The target is a response regulator receiver protein from Thermodesulfobacteriota: MTIHVLLVDDEVDFVQTLAERLRIRGMTVDTAHDGEHALQIVNDCGASVMVLDLRLPGMDGLEVLRHVRKQCPRMQVIMLTGHGGRKDEDSARVIGAYEYLNKPVDISQLSEVIAAAAEEAALQGAE

The starting binder is a nanobody (VHH): DVQLVESGGGLVQPGGSLRLSCAASESGVRLGRMAWYRQGPGEQRELVAVINSPGSTYYADSVKGRFTISRDNAKNMVYLLMSNLRPEDTAVYYCNRGLGGPWGQGTQVTVSS

Here is the predicted structure of the unmutated complex.
């Protein structure tokens, strides 16, 4: 019913603004500003969708993606970054990211991608 | 997991075309995100193309512009249209949800003069 999103990005103002916009659209949103905190939140596999920046302090976004794919394989990860190149997109796709988007992104477009990812998470959990 | 069946492979000359098909073996199963992979002789399986909902696509550089992934929701089918085929496209092709689940038998594509 309610989509639970984990938003991971080190740009605090961007994260706060995006989280508010998603919450207005009816989503439950948790936030993290680095990879270690993100993985602490992921530990219970409660979120169905993660929106993940490629460049994070310490553990980079691809490393976070790898951990999520192992620990919570049903969680769908959307890369959303302003700093990636073609090699980063290729790596993310191979690891299993649901989608790869560049900033800036239209909130309506992002919301549609999140909803599609949540549906995919539910399909994979239907056992 | 959903059991997937690949078909449509064959022998073609360089420059030729083939359309591969991917279907669930069980009726009523909704296909979500789908991907095509291929594995050449002695090589590791590699990602070729992805289609997700609402229909966005991704292609490996080696096939971009030549291959097209598509879906037909009414038939619950996913396709890979391969055009301008080259000998290096020779491989067994597999469809999969991209989560490392069970692989089907695949369909052989051979491109040779």
């Amino acid at each position: 019913m309610t989509i639970h999103v984990l938003l991971v990005d080190d740009e605090v103002d961007f994260v706060q603004t995006l989280a508010e916009r998603l919450r207005i659209r009816g989503m439950t949103v948790d936030t993290a500003h680095d990879g270690e905190h993100a993985l602490q939140i992921v530990n219970d596999c409660g979120a169905s969708v993660m929106v993940l920046d490629l460049r994070l302090p310490g553990m980079d976004g691809l490393e976070v993606l790898r951990h999520v794919r192992k620990q919570c394989p049903r969680m769908q990860v959307i890369m959303l970054t302003g700093h990636g190149g073609r090699k980063d997109e290729d790596s993310a796709r191979v690891i299993g990211a649901y989608e790869y988007l560049n900033k800036p992104v239209d909130i309506s477009q992002l919301s549609e991608v999140i909803a599609a990812a949540a549906e995919e998470a539910a399909l994979q959990g239907a056992e | 997991d959903v059991q997937l069946v690949e078909s449509g492979g064959g022998l073609v000359q360089p420059g030729g075309s083939l359309r591969l098909s991917c279907a669930a073996s069980e009726s009523g199963v909704r296909l979500g995100r789908m991907a095509w992979y291929r594995q050449g002789p002695g090589e590791q399986r590699e990602l070729v193309a992805v289609i997700n909902s609402p229909g966005s696509t991704y292609y490996a550089d080696s096939v971009k512009g030549r291959f097209t992934i598509s879906r037909d929701n009414a038939k619950n089918m996913v396709y890979l249209l391969m055009s301008n085929l080259r000998p290096e496209d020779t491989a067994v092709y597999y469809c999969n949800r991209g989560l490392g689940g069970p692989w089907g038998q695949g369909t052989q594509v051979t491109v040779s003069s």

Both chains are numbered sequentially, without an antibody numbering scheme. All structures and binding outcomes described here are computed, and none has been measured.

The site spans two helical stretches of the target and the segment between them. One stretch presents Arg86, Glu89, Asp90 and Arg93 to the binder's CDR2 loop and nearby framework. The intervening Tyr98 and Glu99 offer an aromatic surface and hydrogen-bond partners. The other stretch, carrying Ala116, Glu119, Glu120, Leu123 and Gln124, meets all three CDRs. Each variant is made from the current lead, initially the starting design, and compared with it.

## Variant 1: CDR2 and CDR3

Mutating Tyr58 to Arg and Arg97 to Gln is predicted to diminish binding sharply. In the current lead, the binder's Tyr58 lies against target Glu89, Asp90 and Arg93 and hydrogen-bonds to Asp90, while its Arg97 only grazes target Leu123 and Gln124. The variant cannot be placed reliably on the target, and neither mutation can be blamed alone.

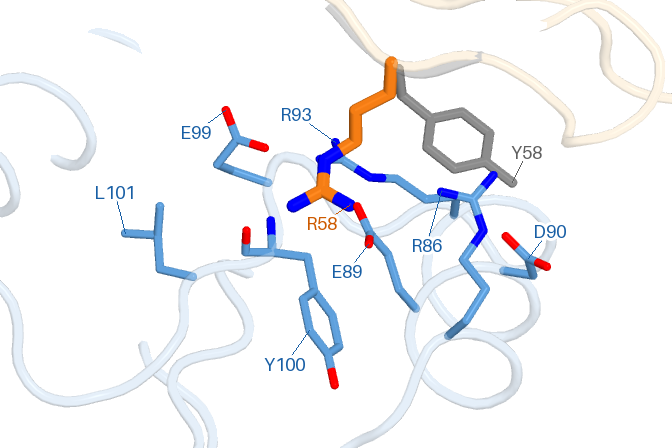
Tyr58 to Arg, overlaid on the lead's pose, with the old side chain gray, the new one orange, and target residues including Asp90 and Arg93 blue. Dashes in these pictures mark polar contacts in a single prediction; the description keeps to bonds found in a majority of the models.

## Variant 2: CDR2

Ser56 to Arg with Tyr58 to Asn also greatly diminishes predicted binding. The pair replaces two hydroxyls that hydrogen-bond to target carboxylates, Glu99 and Asp90 respectively. No dependable complex emerges, suggesting that added positive charge near these acids cannot make up for the loss.

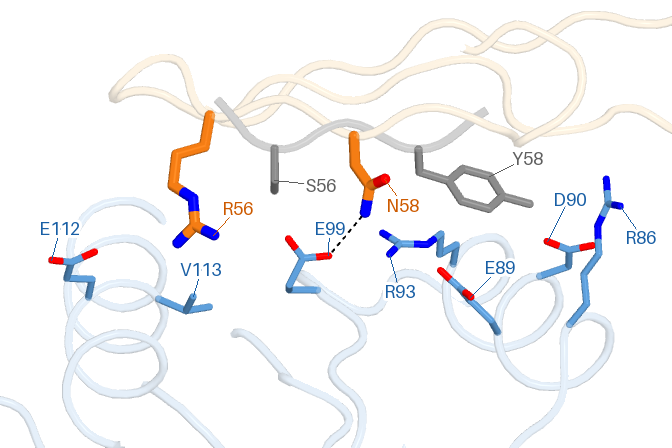
Ser56 to Arg and Tyr58 to Asn near target Asp90, Arg93 and Glu99.

## Variant 3: CDR1

On its own, Arg30 to Val is predicted to diminish binding severely. The arginine forms a salt bridge with target Glu119 and rests against Leu123. Valine is short and uncharged, so losing that reach and pairing may explain why the docking becomes uncertain.

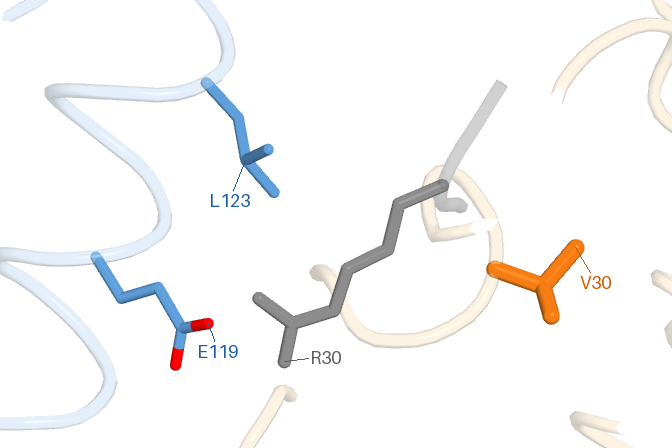
Arg30 to Val, overlaid on the lead's pose, beside target Glu119 and Leu123.

## Variant 4: CDR3

Modelled binding is much diminished by Arg97 to Thr together with Leu99 to Met. The binder's Leu99 sits against target Gln124, which its Arg97 touches only lightly. Methionine remains hydrophobic, yet the variant has no convincing pose, and these modest contacts do not explain so large a loss.

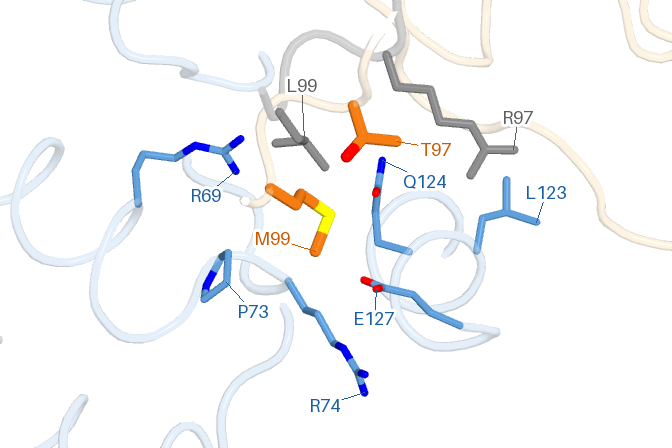
Arg97 to Thr and Leu99 to Met near target Leu123, Gln124 and Glu127.

## Variant 5: CDR1

Gly32 to Thr is expected to diminish binding greatly. The glycine scarcely meets target Glu120 and Leu123, but replacing it leaves the complex poorly defined. A branched side chain may not fit here, or the loop may need backbone angles that glycine adopts more easily.

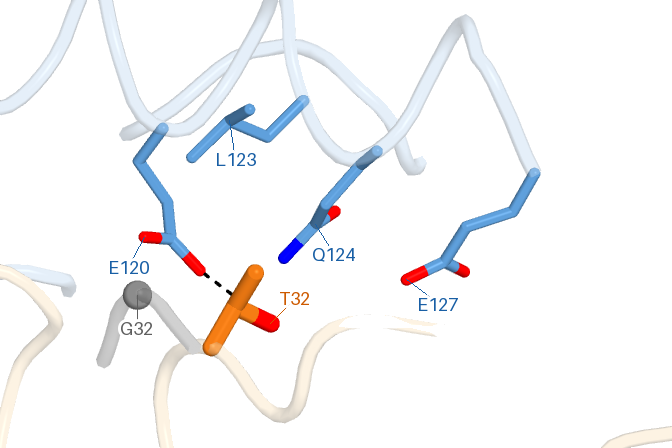
Gly32 to Thr beside target Glu120 and Leu123.

## Variant 6: CDR2

Combining Ser53 to Arg with Tyr58 to Asn steeply diminishes computed binding. The serine only brushes target Tyr98, whereas the tyrosine is well engaged around target Asp90. No trustworthy pose results, and any crowding by arginine cannot be separated from the loss of the ring.

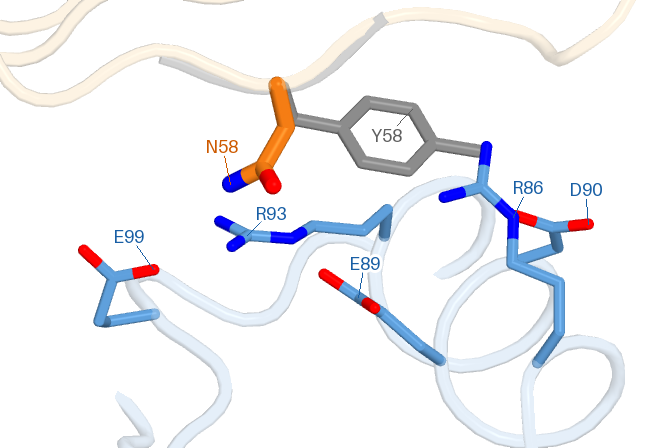
Tyr58 to Asn, overlaid on the lead's pose, near target Glu89, Asp90 and Arg93.

## Variant 7: CDR2

Tyr58 to Asp, made alone, is predicted to diminish binding heavily. It trades the ring lying across target Glu89, Asp90 and Arg93 for a short carboxylate. Lost packing and repulsion from the two acids could both contribute to the lack of a reliable complex.

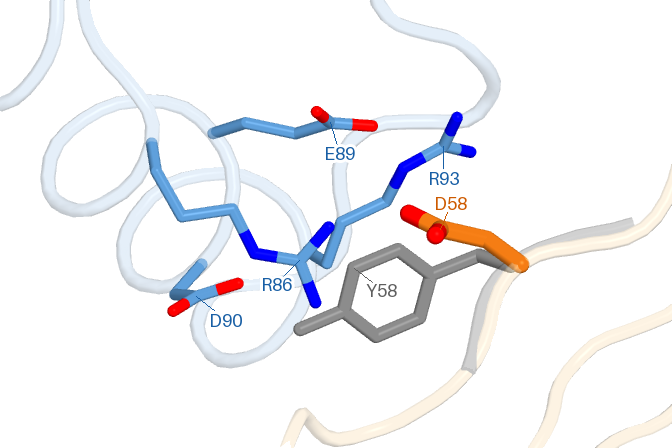
Tyr58 to Asp, overlaid on the lead's pose, beside target Glu89 and Asp90.

## Variant 8: CDR2

With Tyr58 to Phe, predicted binding is again drastically diminished. Phenylalanine keeps the ring and lacks only the hydroxyl that bonds to target Asp90, yet the pose becomes uncertain. This position appears to need a hydrogen-bond donor held at the tip of a ring, so even a conservative substitution is costly.

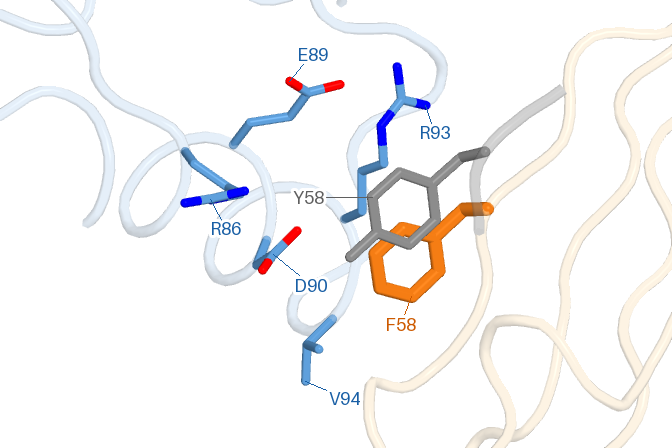
Tyr58 to Phe among target Glu89, Asp90, Arg93 and Val94.

## Variant 9: CDR2 and CDR3

Asn52 to Phe and Leu99 to Asn are together predicted to diminish binding strongly. The binder's Asn52 rests on target Tyr98 and hydrogen-bonds to that residue's backbone and to Glu99, while its Leu99 contacts target Gln124. The mutations swap polar and nonpolar character at both positions, and no clear binding mode remains.

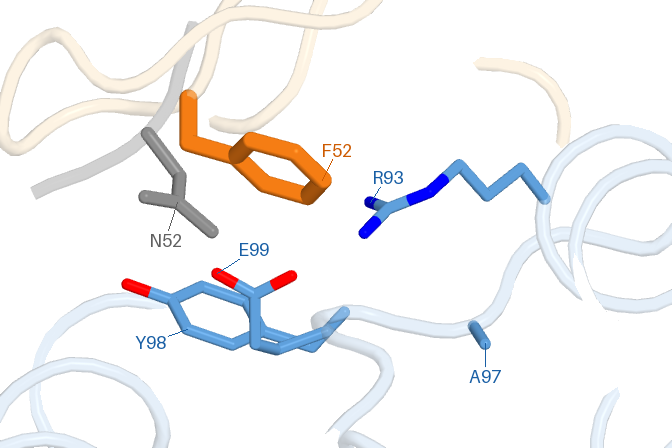
Asn52 to Phe near target Arg93, Tyr98 and Glu99.

## Variant 10: CDR2

Asn52 to Phe by itself greatly diminishes modelled binding, so the preceding loss does not require a change at position 99. The complex is again poorly defined. A phenyl ring cannot reproduce the amide's hydrogen bonds to target Tyr98 and Glu99, and probably crowds them as well.

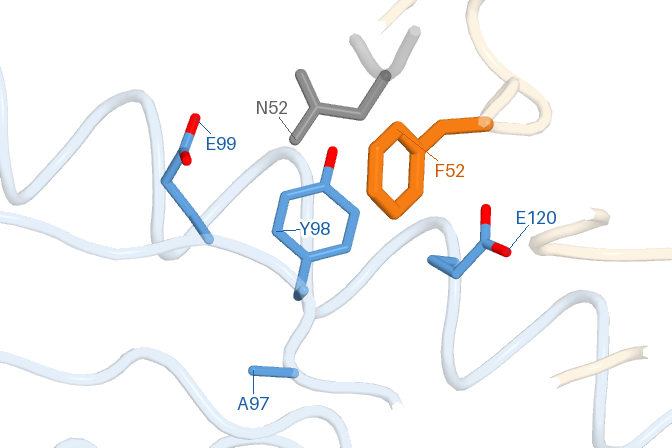
Asn52 to Phe beside target Ala97, Tyr98 and Glu99.

## Variant 11: CDR2 and CDR3

Tyr59 to Gln with Leu99 to Trp is predicted to boost binding, and this variant becomes the current lead. Position 59 keeps its backbone hydrogen bond to target Arg86, a contact that needs no particular side chain. Where leucine met target Gln124, tryptophan lies against target Arg69 and Gly96. Its broad indole plausibly suits an arginine side chain and the exposed backbone of a glycine, although neither mutation is tested alone. The gain comes despite two framework losses: the binder's Leu47 leaves target Val94, and its Asp61 gives up a salt bridge with target Arg86.

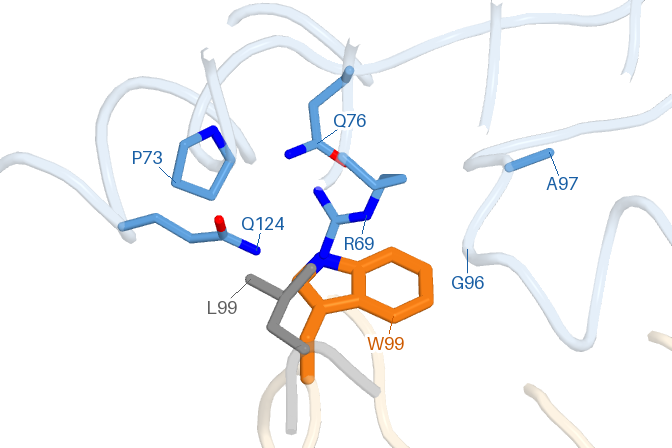
Leu99 to Trp with target Arg69, Gly96 and Gln124.

## Variant 12: CDR1 and CDR2

Introducing Leu31 to Lys and Tyr58 to Asp sharply diminishes expected binding. The leucine has no persistent target contact, while the tyrosine still packs around target Asp90 and bonds to it. The lack of a credible pose matches the earlier result for aspartate alone, leaving the lysine's effect unknown.

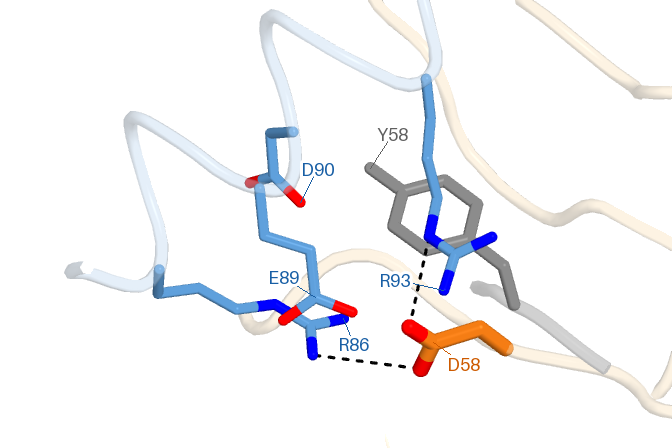
Tyr58 to Asp near target Arg86, Glu89, Asp90 and Arg93.

## Variant 13: CDR1

Arg30 to Leu plus Arg33 to His is predicted to diminish binding severely. In this lead, the binder's Arg30 only skims target Glu119 and Leu123, and its Arg33 makes a backbone hydrogen bond to target Glu120. The variant cannot be docked with confidence, perhaps because removing two positive charges weakens attraction to this acidic helix.

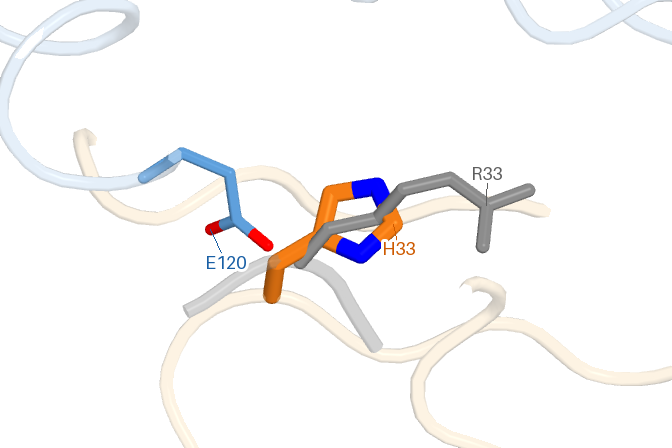
Arg33 to His, overlaid on the lead's pose, beside target Glu120.

## Variant 14: CDR2

Pro54 to Leu boosts predicted binding and is carried into the current lead. Proline contacts target Ala116, whereas leucine reaches both Val113 and Ala116, so the benefit probably comes from covering more of this hydrophobic patch. Elsewhere, the binder's Arg33 settles back onto target Tyr98, and both framework contacts lost in variant 11 return. The binder's Asn52, however, loses its hydrogen bond to the backbone of target Tyr98.

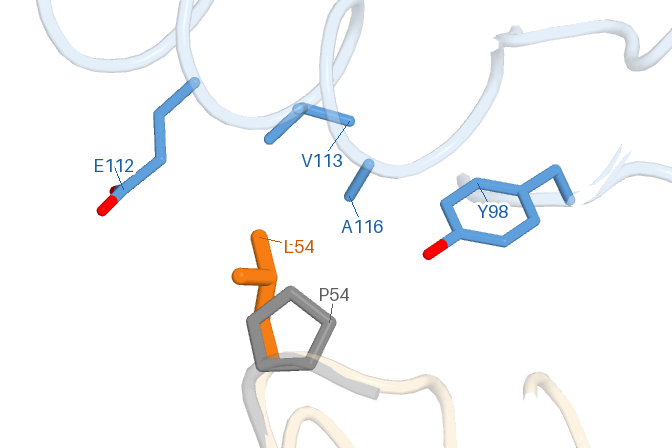
Pro54 to Leu beside target Glu112, Val113 and Ala116.

## Variant 15: CDR3

Together, Gly98 to Phe and Gly101 to Thr are predicted to boost binding, and both join the current lead. Neither glycine has a lasting target contact. The binder's new Phe98 rests on target Gly96 and makes a backbone hydrogen bond to target Arg69, while its Thr101 remains unengaged. Phenylalanine supplies the direct contacts, but threonine could help shape the loop, so the credit cannot be assigned.

The binder's Arg33 also gains a hydrogen bond to target Gln76 while approaching the similarly charged Arg69. The binder's Arg30 shifts from target Glu119 to Leu123, and its Asp61 loses both the salt bridge with target Arg86 and an unfavorable proximity to target Asp90.

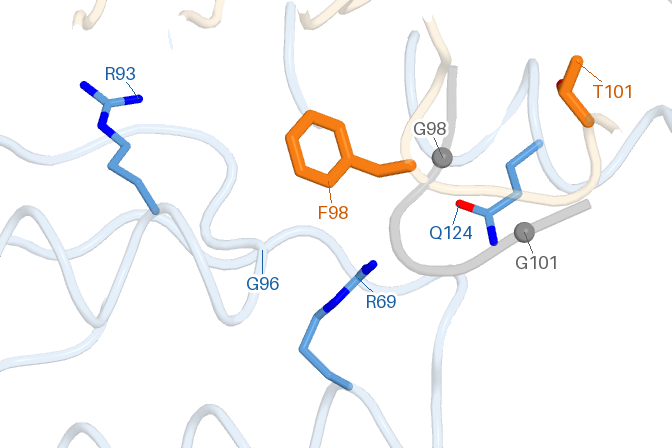
Gly98 to Phe and Gly101 to Thr with target Arg69 and Gly96.

## Variant 16: CDR1

Computed binding is greatly diminished by Leu31 to Arg. Both side chains merely graze target Leu123, so local contacts do not explain the result. Farther away, the binder's Leu47 loses contact with target Arg93, its Tyr58 leaves target Glu89, and its Asp61 again nears target Asp90. The leucine may support the loop's shape and thereby the seating of the whole binder.

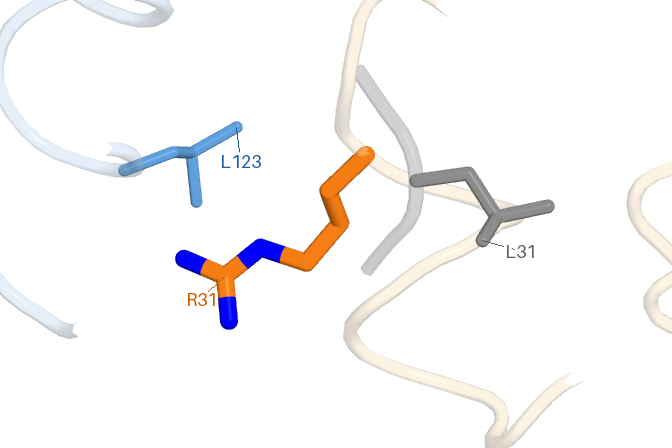
Leu31 to Arg beside target Leu123.

## Variant 17: CDR2

Leu54 to Val with Ser56 to Trp is predicted to diminish binding steeply. The leucine now spans target Glu112, Val113 and Ala116, and the serine bonds to target Glu99. Valine may fall short of the patch and tryptophan may obstruct a small polar site, but without a reliable pose or single mutations, the cause stays open.

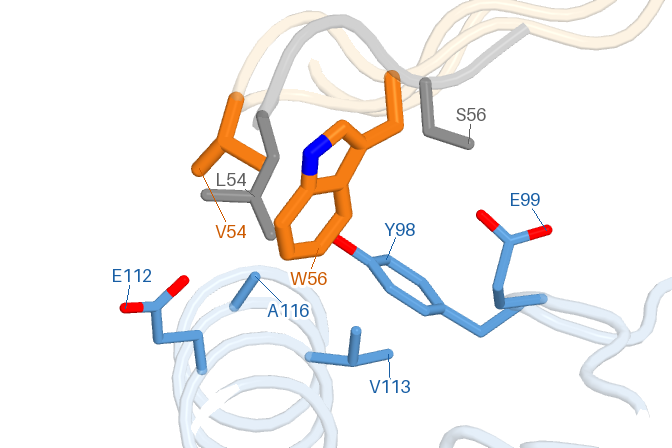
Leu54 to Val and Ser56 to Trp near target Glu99, Val113 and Ala116.

## Variant 18: CDR1 and CDR2

Changing Arg33 to His and Ser53 to Phe drastically diminishes modelled binding. The arginine lies on target Tyr98 and hydrogen-bonds to Gln76, to the backbones of Gly96 and Ala97 and, through its own backbone, to Glu120. The serine lightly touches target Tyr98 and Ala116. No convincing complex forms, possibly because histidine cannot span that network or because phenylalanine lacks room.

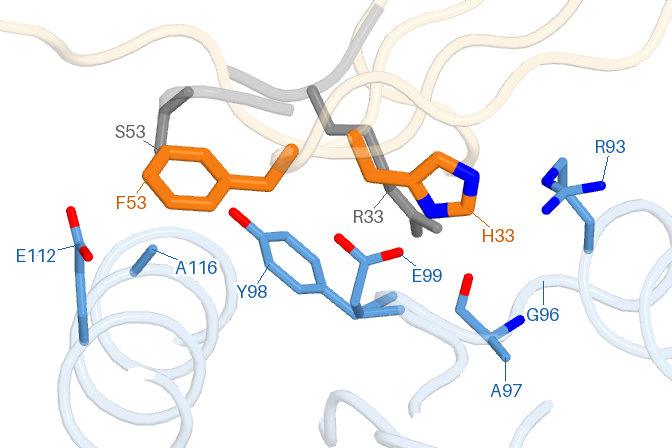
Arg33 to His and Ser53 to Phe near target Gly96, Ala97, Tyr98 and Ala116.

## The resulting design

The best design is variant 15, which is predicted to bind far better than the start. It carries Pro54 to Leu, Tyr59 to Gln, Gly98 to Phe, Leu99 to Trp and Gly101 to Thr.

Its sequence is: DVQLVESGGGLVQPGGSLRLSCAASESGVRLGRMAWYRQGPGEQRELVAVINSLGSTYQADSVKGRFTISRDNAKNMVYLLMSNLRPEDTAVYYCNRFWGTPWGQGTQVTVSS

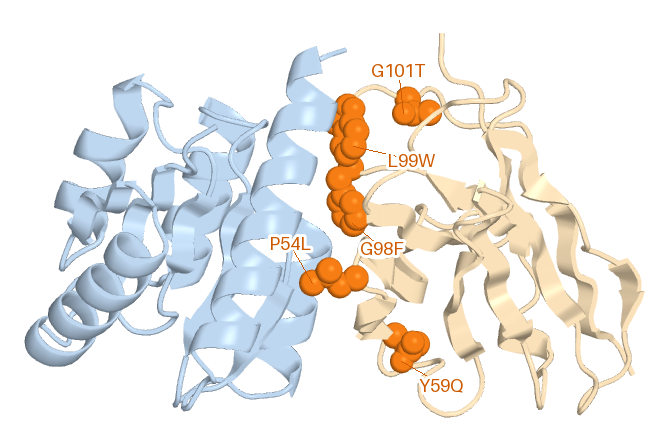
The whole final complex, with the target pale blue, the binder pale orange and the mutated side chains as orange spheres.

Against this target, the predictions favor precise polar contacts flanked by generous hydrophobic packing. In CDR2, that means tyrosine at 58 with its hydroxyl on target Asp90, small polar residues at 52 and 56 for target Glu99, and leucine at 54 over target Val113 and Ala116. In CDR1, they favor long arginines at 30 and 33, leucine at 31 and glycine at 32. In CDR3, they favor aromatic bulk: the binder's Phe98 covers target Gly96, while its Trp99 now lies along target Glu120, Leu123 and Gln124 and its Arg97 forms a salt bridge with target Glu127.

The preferences at binder positions 33, 56 and 97 to 99 rest on paired mutations and are less certain. The predictions argue most directly against removing the hydroxyl at 58, placing a ring at 52, shortening position 30 to valine, or introducing arginine at 31 or threonine at 32.